The antibody Fv described here covered a largely strand-built face of translation initiation factor IF-1 from an Acidobacteriota bacterium, along with the adjoining loops. This surface combined exposed hydrophobic side chains with several arginines, a lysine and a few acidic residues.

Target sequence: MSGADDAYLGVVVEQLPDALFAVRLDDSNRRIVAHVDGSPRRNFVRLLPGDRVTVELTTQNRKRGRITRRGSGA

Starting Fv: VH: EVKLEESGAELVRPGASVTLSCAASGYTFTDHAMHWVKQPPVGGLEWIGTLFPKYDFTAYNQNFKGRATLTADKSSSTAYMELRSLTSEDSAVYYCTREQLYRINGDVTFALDYWGQGTSVTVSS VL: DIQMTQSPSSLSASLGGKVTITCQSSQDISNDIGWYQHKPGKGPRLLIHYASRLEPDIPSRFSGSGSGRDYSFSISNLEPEDTATYYCLQELQGPETFGAGTKLELK

The predicted pose of the binder on its target:
Amino acid sequence: MSGADDAYLGVVVEQLPDALFAVRLDDSNRRIVAHVDGSPRRNFVRLLPGDRVTVELTTQNRKRGRITRRGSGA
Amino acid sequence: EVKLEESGAELVRPGASVTLSCAASGYTFTDHAMHWVKQPPVGGLEWIGTLFPKYDFTAYNQNFKGRATLTADKSSSTAYMELRSLTSEDSAVYYCTREQLYRINGDVTFALDYWGQGTSVTVSS
Amino acid sequence: DIQMTQSPSSLSASLGGKVTITCQSSQDISNDIGWYQHKPGKGPRLLIHYASRLEPDIPSRFSGSGSGRDYSFSISNLEPEDTATYYCLQELQGPETFGAGTKLELK
């Protein structure tokens, strides 16, 4: 019920050093730092500010997440 | 310098709608999110929602979702809040406020660094 | 929702003195707390972000500290212009939530 169910939609606001991204989550307006999922099935091309993403937040640090999808959920 | 100039006081009837404006100057309007905050005569401040003009992003407090609509006119650097179905509980001062992003050793955080003077809304009984 | 419990609700203090205001969050907010000064007829003014970071042009007699769920805000060398209501705000998780405020009056 915890981390695996914590997928959130958001928008990339800024590219940060070390392949990190500032993301603003849609409903909560929460601002987090995320990295891209390294899974082979989810091989992302470069993300840009304005891109829509899906993020899974860590259970221990809700200011950190993993980008698991690119696009507005479609 | 950064200024947020809010529209003038409103006296409205129950059940009506009101649209408040917040004219921004002294910075690049689309580079910052804008928040709206309610100050009732009694009780604490309440966050209404956020609009980020550059990304057409909005987020709302659930207590206002369906009744509040945040929009912006980028050409005039003006943010708007429409609040519908007004009741006496909506009588309050409403602020617009600018969000500033801060980077803190690999984290990001935000604060509301500039505020408008507030718009008083009175819903007649 | 994250609740912010601010105390005290009001304070009366002497010029040149020191006051401390606290906010306790209902869960860990990772220093995502700001402190604001509000005077009648004006919009609030940001004093401190990220628990302890002073905004530019804010005197060093204002300070903030804390971590986890427990945060403090202090004003030393109180001056007449410090008469105001002070609020904490958490920005970790939506909805953004304020403490109930502390009204400070100088004797």

All structures and outcomes were computed, not measured, with each effect judged by comparing the scores of predicted interfaces. Every design was made from the incumbent, the best design up to that point, and compared with it. Residues were numbered sequentially along each chain, not by an antibody scheme.

Heavy-chain Arg103Lys, in CDR-H3, was level with the starting design by the score and was not kept. The arginine had formed a salt bridge with target Glu14 and rested against target Leu16 and Pro17. Lysine preserved the bridge and the Leu16 contact, giving up only Pro17, which suggested that either long, positive side chain could serve.

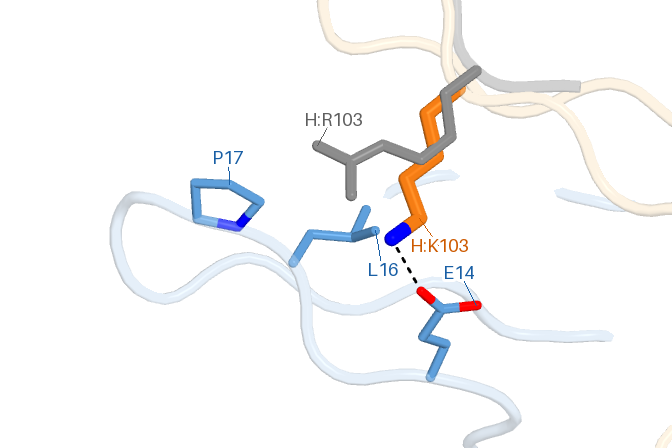
Heavy-chain Arg103Lys near target Glu14, Leu16 and Pro17, with the old side chain in gray, the new one in orange and target residues in blue. These views use one predicted model apiece and draw its polar contacts as dashes; the text follows the consensus of the predictions, so the two can differ.

Heavy-chain Phe52Glu, in CDR-H2, was inferior by the score and was dropped. The phenylalanine ring had lain against target Val13, whereas the glutamate design could not be placed reliably on the target. A charged group was probably a poor substitute beside a nonpolar valine.

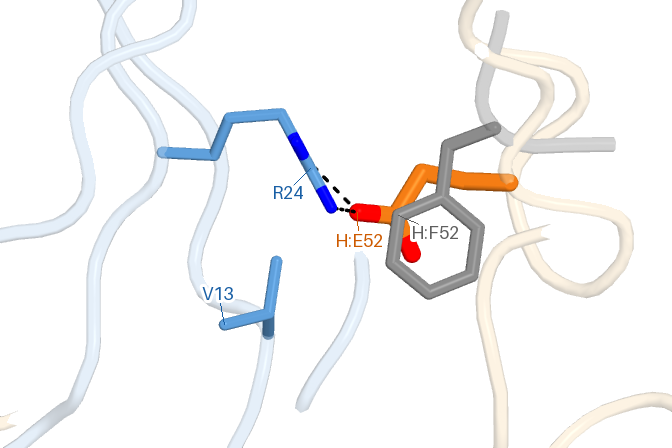
Heavy-chain Phe52Glu with target Val13 and Arg24.

The score ranked heavy-chain Arg103Glu as inferior to the incumbent. No dependable binding geometry emerged to replace the arginine's contacts with target Glu14, Leu16 and Pro17. Since lysine had been tolerated, the likely cause was charge reversal, which would set one carboxylate against another at Glu14.

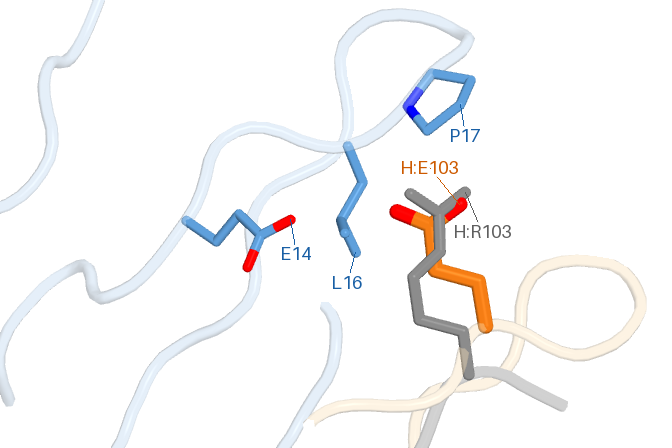
Heavy-chain Arg103Glu with target Glu14, Leu16 and Pro17.

Light-chain Asn31Arg, in CDR-L1, left the score about where it was and was not adopted. Neither side chain touched the target consistently, so the added charge apparently had no partner to attract or repel.

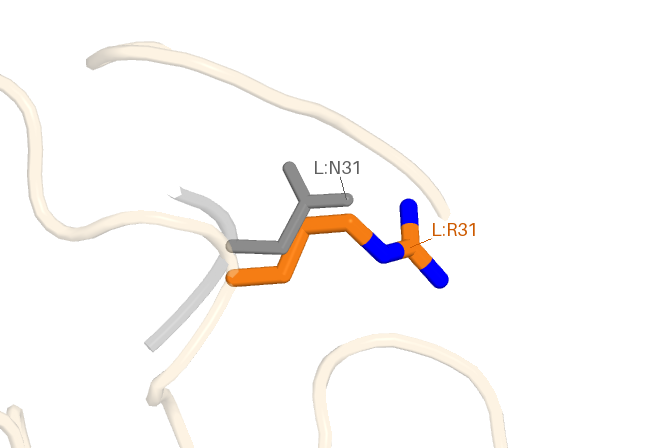
Light-chain Asn31Arg, with no target residue near enough to be drawn.

Heavy-chain Gly106Asn, in CDR-H3, was on a par with the incumbent, and glycine stayed. Both residues hydrogen-bonded to target Arg64 through their backbone. Such a bond needs no particular side chain, and the new amide added no contact of its own.

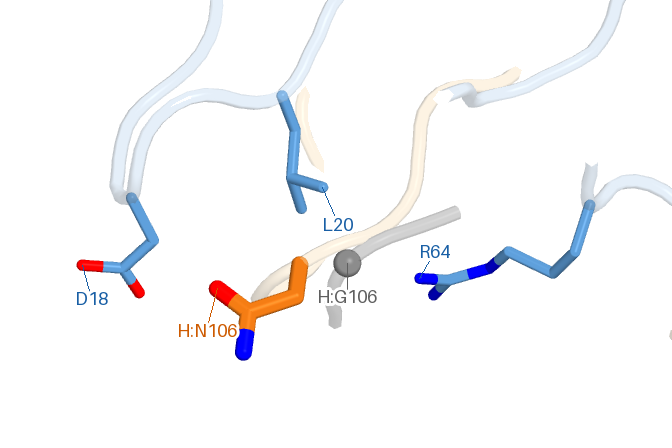
Heavy-chain Gly106Asn with target Asp18, Leu20 and Arg64.

With heavy-chain Phe57Trp, in CDR-H2, the design was far inferior by the score. Phenylalanine had packed against target Arg24 and Asp26, but with tryptophan the complex had no trustworthy arrangement. Both residues are aromatic, so the larger indole may simply have been too bulky for the space.

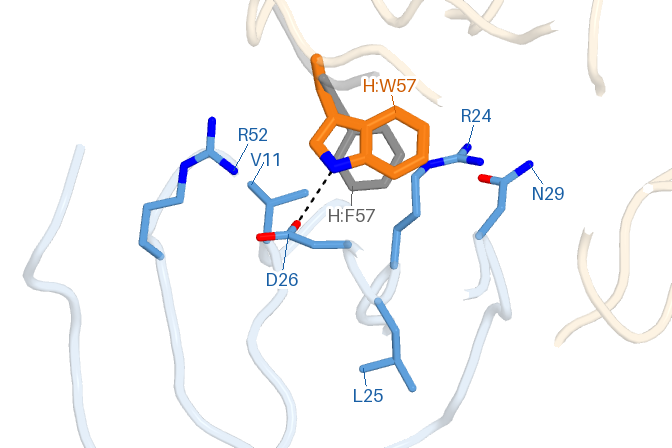
Heavy-chain Phe57Trp with target Val11, Arg24, Leu25, Asp26, Asn29 and Arg52.

Light-chain Glu96Arg, in CDR-L3, proved far inferior by the score and was discarded. The glutamate had made a hydrogen bond to target Asn29 and a salt bridge with target Arg31. The arginine design yielded no reliable pose, plausibly because it removed that bridge and brought a positive charge to an already basic patch.

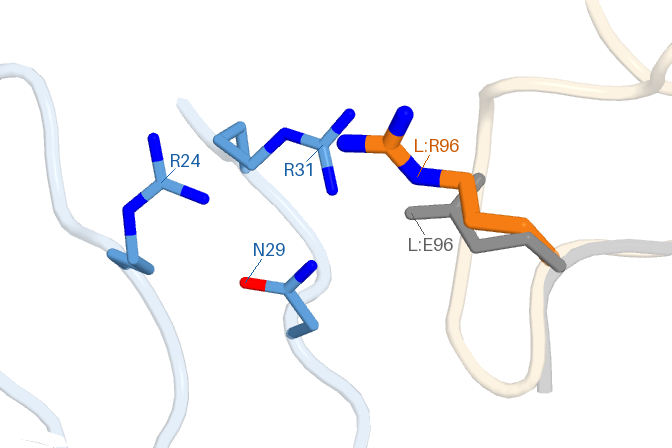
Light-chain Glu96Arg, laid onto the earlier design's pose, with target Arg24, Asn29 and Arg31.

Light-chain Ser30Tyr, in CDR-L1, was superior by the score and became the incumbent. Serine had only grazed target Lys63, while tyrosine packed against both Asn61 and Lys63 in that target loop. Heavy-chain Asp107 also gained a salt bridge with Lys63. A broad ring can lie along the hydrocarbon stem of a lysine, and it may have steadied this one for pairing with the aspartate.

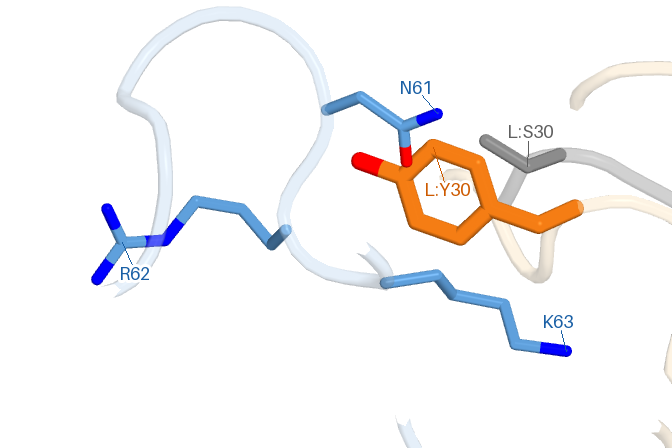
Light-chain Ser30Tyr with target Asn61, Arg62 and Lys63.

Heavy-chain Tyr55Phe, in CDR-H2, gave a design superior by the score, which took over as incumbent with light-chain Tyr30 retained. Heavy-chain Tyr55 had packed against target Val11, Pro49 and Gly50 and hydrogen-bonded to the backbone of target Val13. Phenylalanine kept that packing and exchanged the hydrogen bond for nonpolar contact with Val13, while heavy-chain Phe57 gained contact with target Asp26. In this greasy patch, the hydroxyl's bond perhaps did not repay the cost of taking it out of water.

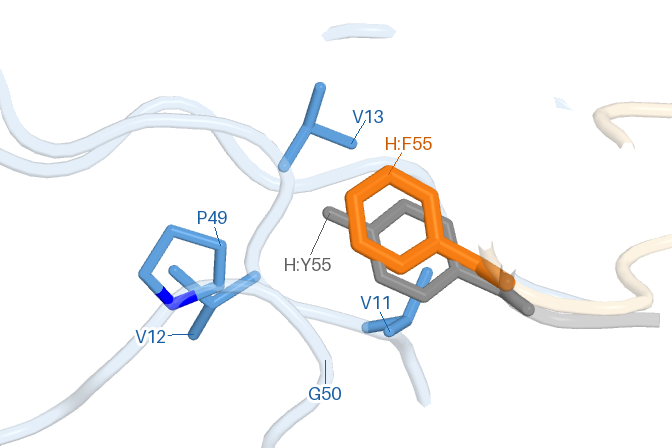
Heavy-chain Tyr55Phe with target Val11, Val12, Val13, Pro49 and Gly50.

Heavy-chain Phe52Glu, made this time on the new incumbent, was far inferior by the score. The ring that had covered target Val13 was gone, and again no convincing placement was found. The two changes carried forward evidently did not make it dispensable.

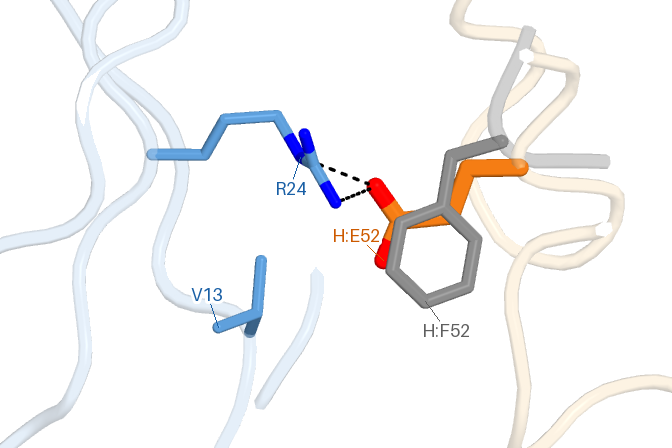
Heavy-chain Phe52Glu beside target Val13 and Arg24.

For light-chain Gln93Glu, in CDR-L3, the score was essentially unchanged, so glutamine remained. Both residues packed against target Ser28 and Arg30, and the hydrogen bond to Arg30 became a salt bridge. Heavy-chain Glu99 also picked up a salt bridge with target Arg31. Charge pairs must compete with water, which may explain why these brought no net benefit.

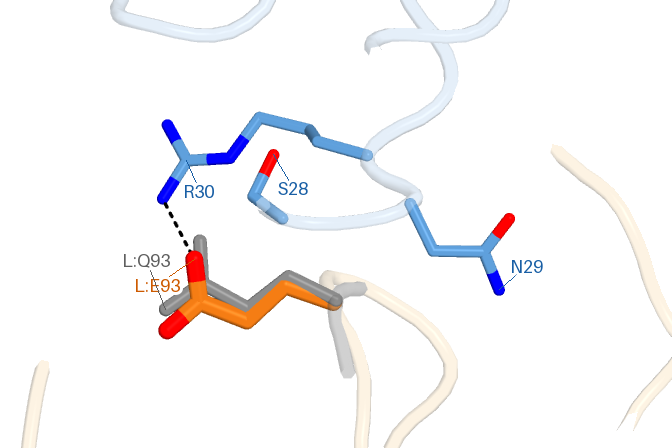
Light-chain Gln93Glu with target Ser28, Asn29 and Arg30.

Heavy-chain Gly106Glu roughly tied with the incumbent and was not kept. The backbone hydrogen bond to target Arg64 disappeared, and the glutamate lay against target Leu20, close to the like charge of target Asp18. The new packing may have offset those drawbacks. Together with the asparagine result, this pointed to a tolerant position.

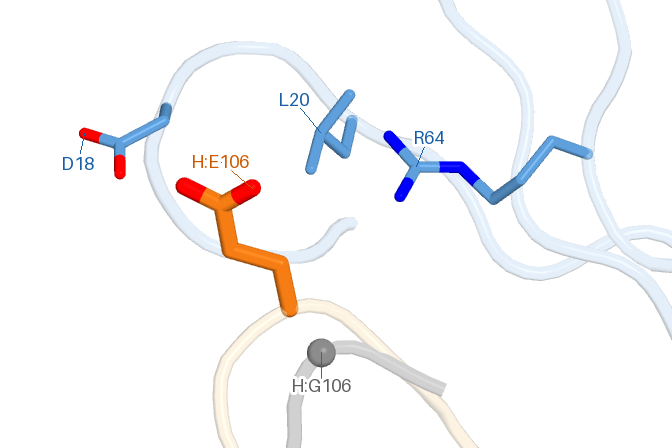
Heavy-chain Gly106Glu with target Asp18, Leu20 and Arg64.

Light-chain Glu91Leu, in CDR-L3, was equivalent by the score, and the incumbent stood. The backbone hydrogen bond to target Arg31 survived the swap. Elsewhere, heavy-chain Glu99 gained a salt bridge with Arg31, light-chain Leu92 gained a backbone-to-backbone bond with it, and heavy-chain Asp107 packed against target Lys63. These additions brought no advantage, and light-chain position 91 seemed to contribute chiefly through its backbone.

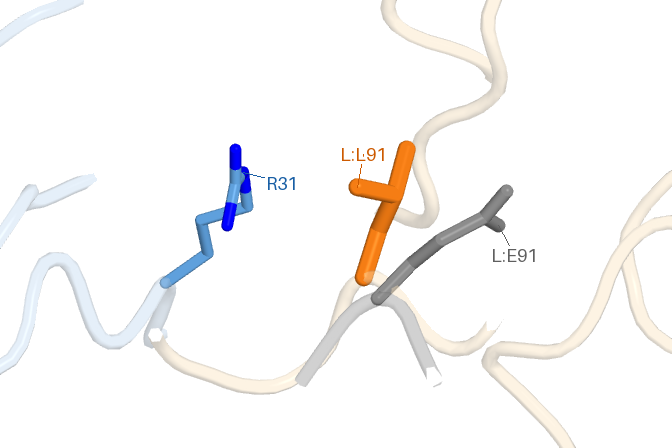
Light-chain Glu91Leu with target Arg31.

Heavy-chain Thr109Ser, in CDR-H3, came out superior by the score and was carried forward as the incumbent. Threonine had only brushed target Lys63, and serine made no consistent target contact, so the position's own contacts did not explain the result. Nearby, heavy-chain Glu99 gained a salt bridge with target Arg31, heavy-chain Leu101 packed against target Glu14, and heavy-chain Arg103 hydrogen-bonded to the backbone of target Gln15. Light-chain Asp32 lost its packing against Lys63. Removing the methyl group may have let CDR-H3 settle differently.

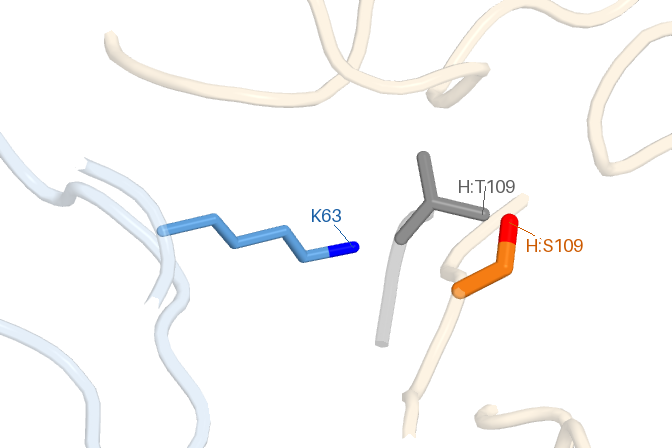
Heavy-chain Thr109Ser with target Lys63.

Heavy-chain Phe52Glu, applied to the incumbent carrying heavy-chain Ser109, was far inferior by the score and was rejected. Here the glutamate did find a partner, forming a salt bridge with target Arg24 in place of the packing on target Val13. Light-chain Asp32 regained its packing against target Lys63. However, heavy-chain Phe57 lost contact with target Asn29, heavy-chain Arg103 lost its bond to target Gln15, and light-chain Leu92 lost its backbone bond with target Arg31. The new bridge apparently could not make up for the missing ring and the disturbance across the interface.

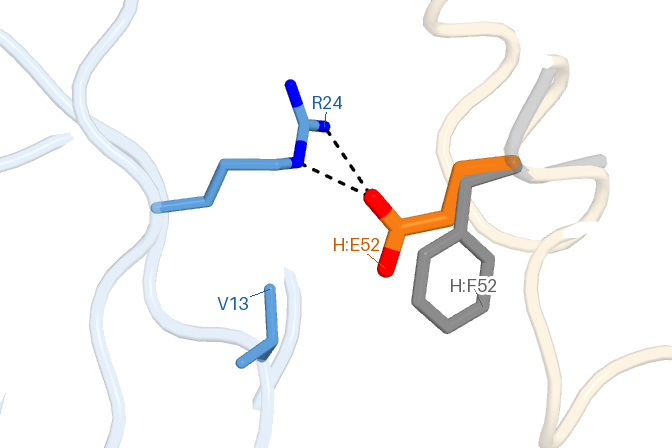
Heavy-chain Phe52Glu shown with target Val13 and Arg24.

The best design overall combined light-chain Ser30Tyr with heavy-chain Tyr55Phe/Thr109Ser. It was far superior to the starting design by the score, although its interface was predicted with only moderate confidence.

Final Fv: VH: EVKLEESGAELVRPGASVTLSCAASGYTFTDHAMHWVKQPPVGGLEWIGTLFPKFDFTAYNQNFKGRATLTADKSSSTAYMELRSLTSEDSAVYYCTREQLYRINGDVSFALDYWGQGTSVTVSS VL: DIQMTQSPSSLSASLGGKVTITCQSSQDIYNDIGWYQHKPGKGPRLLIHYASRLEPDIPSRFSGSGSGRDYSFSISNLEPEDTATYYCLQELQGPETFGAGTKLELK

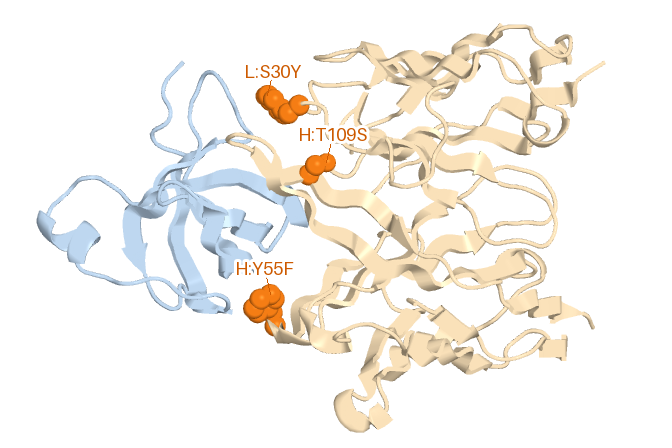
The whole final complex, with the target in pale blue, the binder in pale orange and side chains that differ from the start as orange spheres.

The predictions favored nonpolar rings over the target's Val11, Val13, Pro49 and Gly50 patch, supplied by phenylalanines at heavy-chain positions 52 and 55. Phenylalanine also suited heavy-chain position 57, against target Arg24. On the target loop from Asn61 to Lys63, they favored tyrosine at light-chain position 30, and within CDR-H3 they preferred serine to threonine at heavy-chain position 109.

The favored charges complemented those of the target: arginine or lysine at heavy-chain position 103 for Glu14, and glutamate at light-chain position 96 for Arg31. In the final model, heavy-chain Glu99 also paired with target Arg24 and Arg31, and heavy-chain Asp107 and light-chain Asp32 with target Lys63, though none of these binder residues was varied. The changes tried at heavy-chain position 106 and light-chain positions 31, 91 and 93 mattered little.

The predictions argued against reversing the charge at heavy-chain position 103 or light-chain position 96, enlarging heavy-chain Phe57 to tryptophan, and trading the ring of heavy-chain Phe52 for a carboxylate, even one able to form a salt bridge.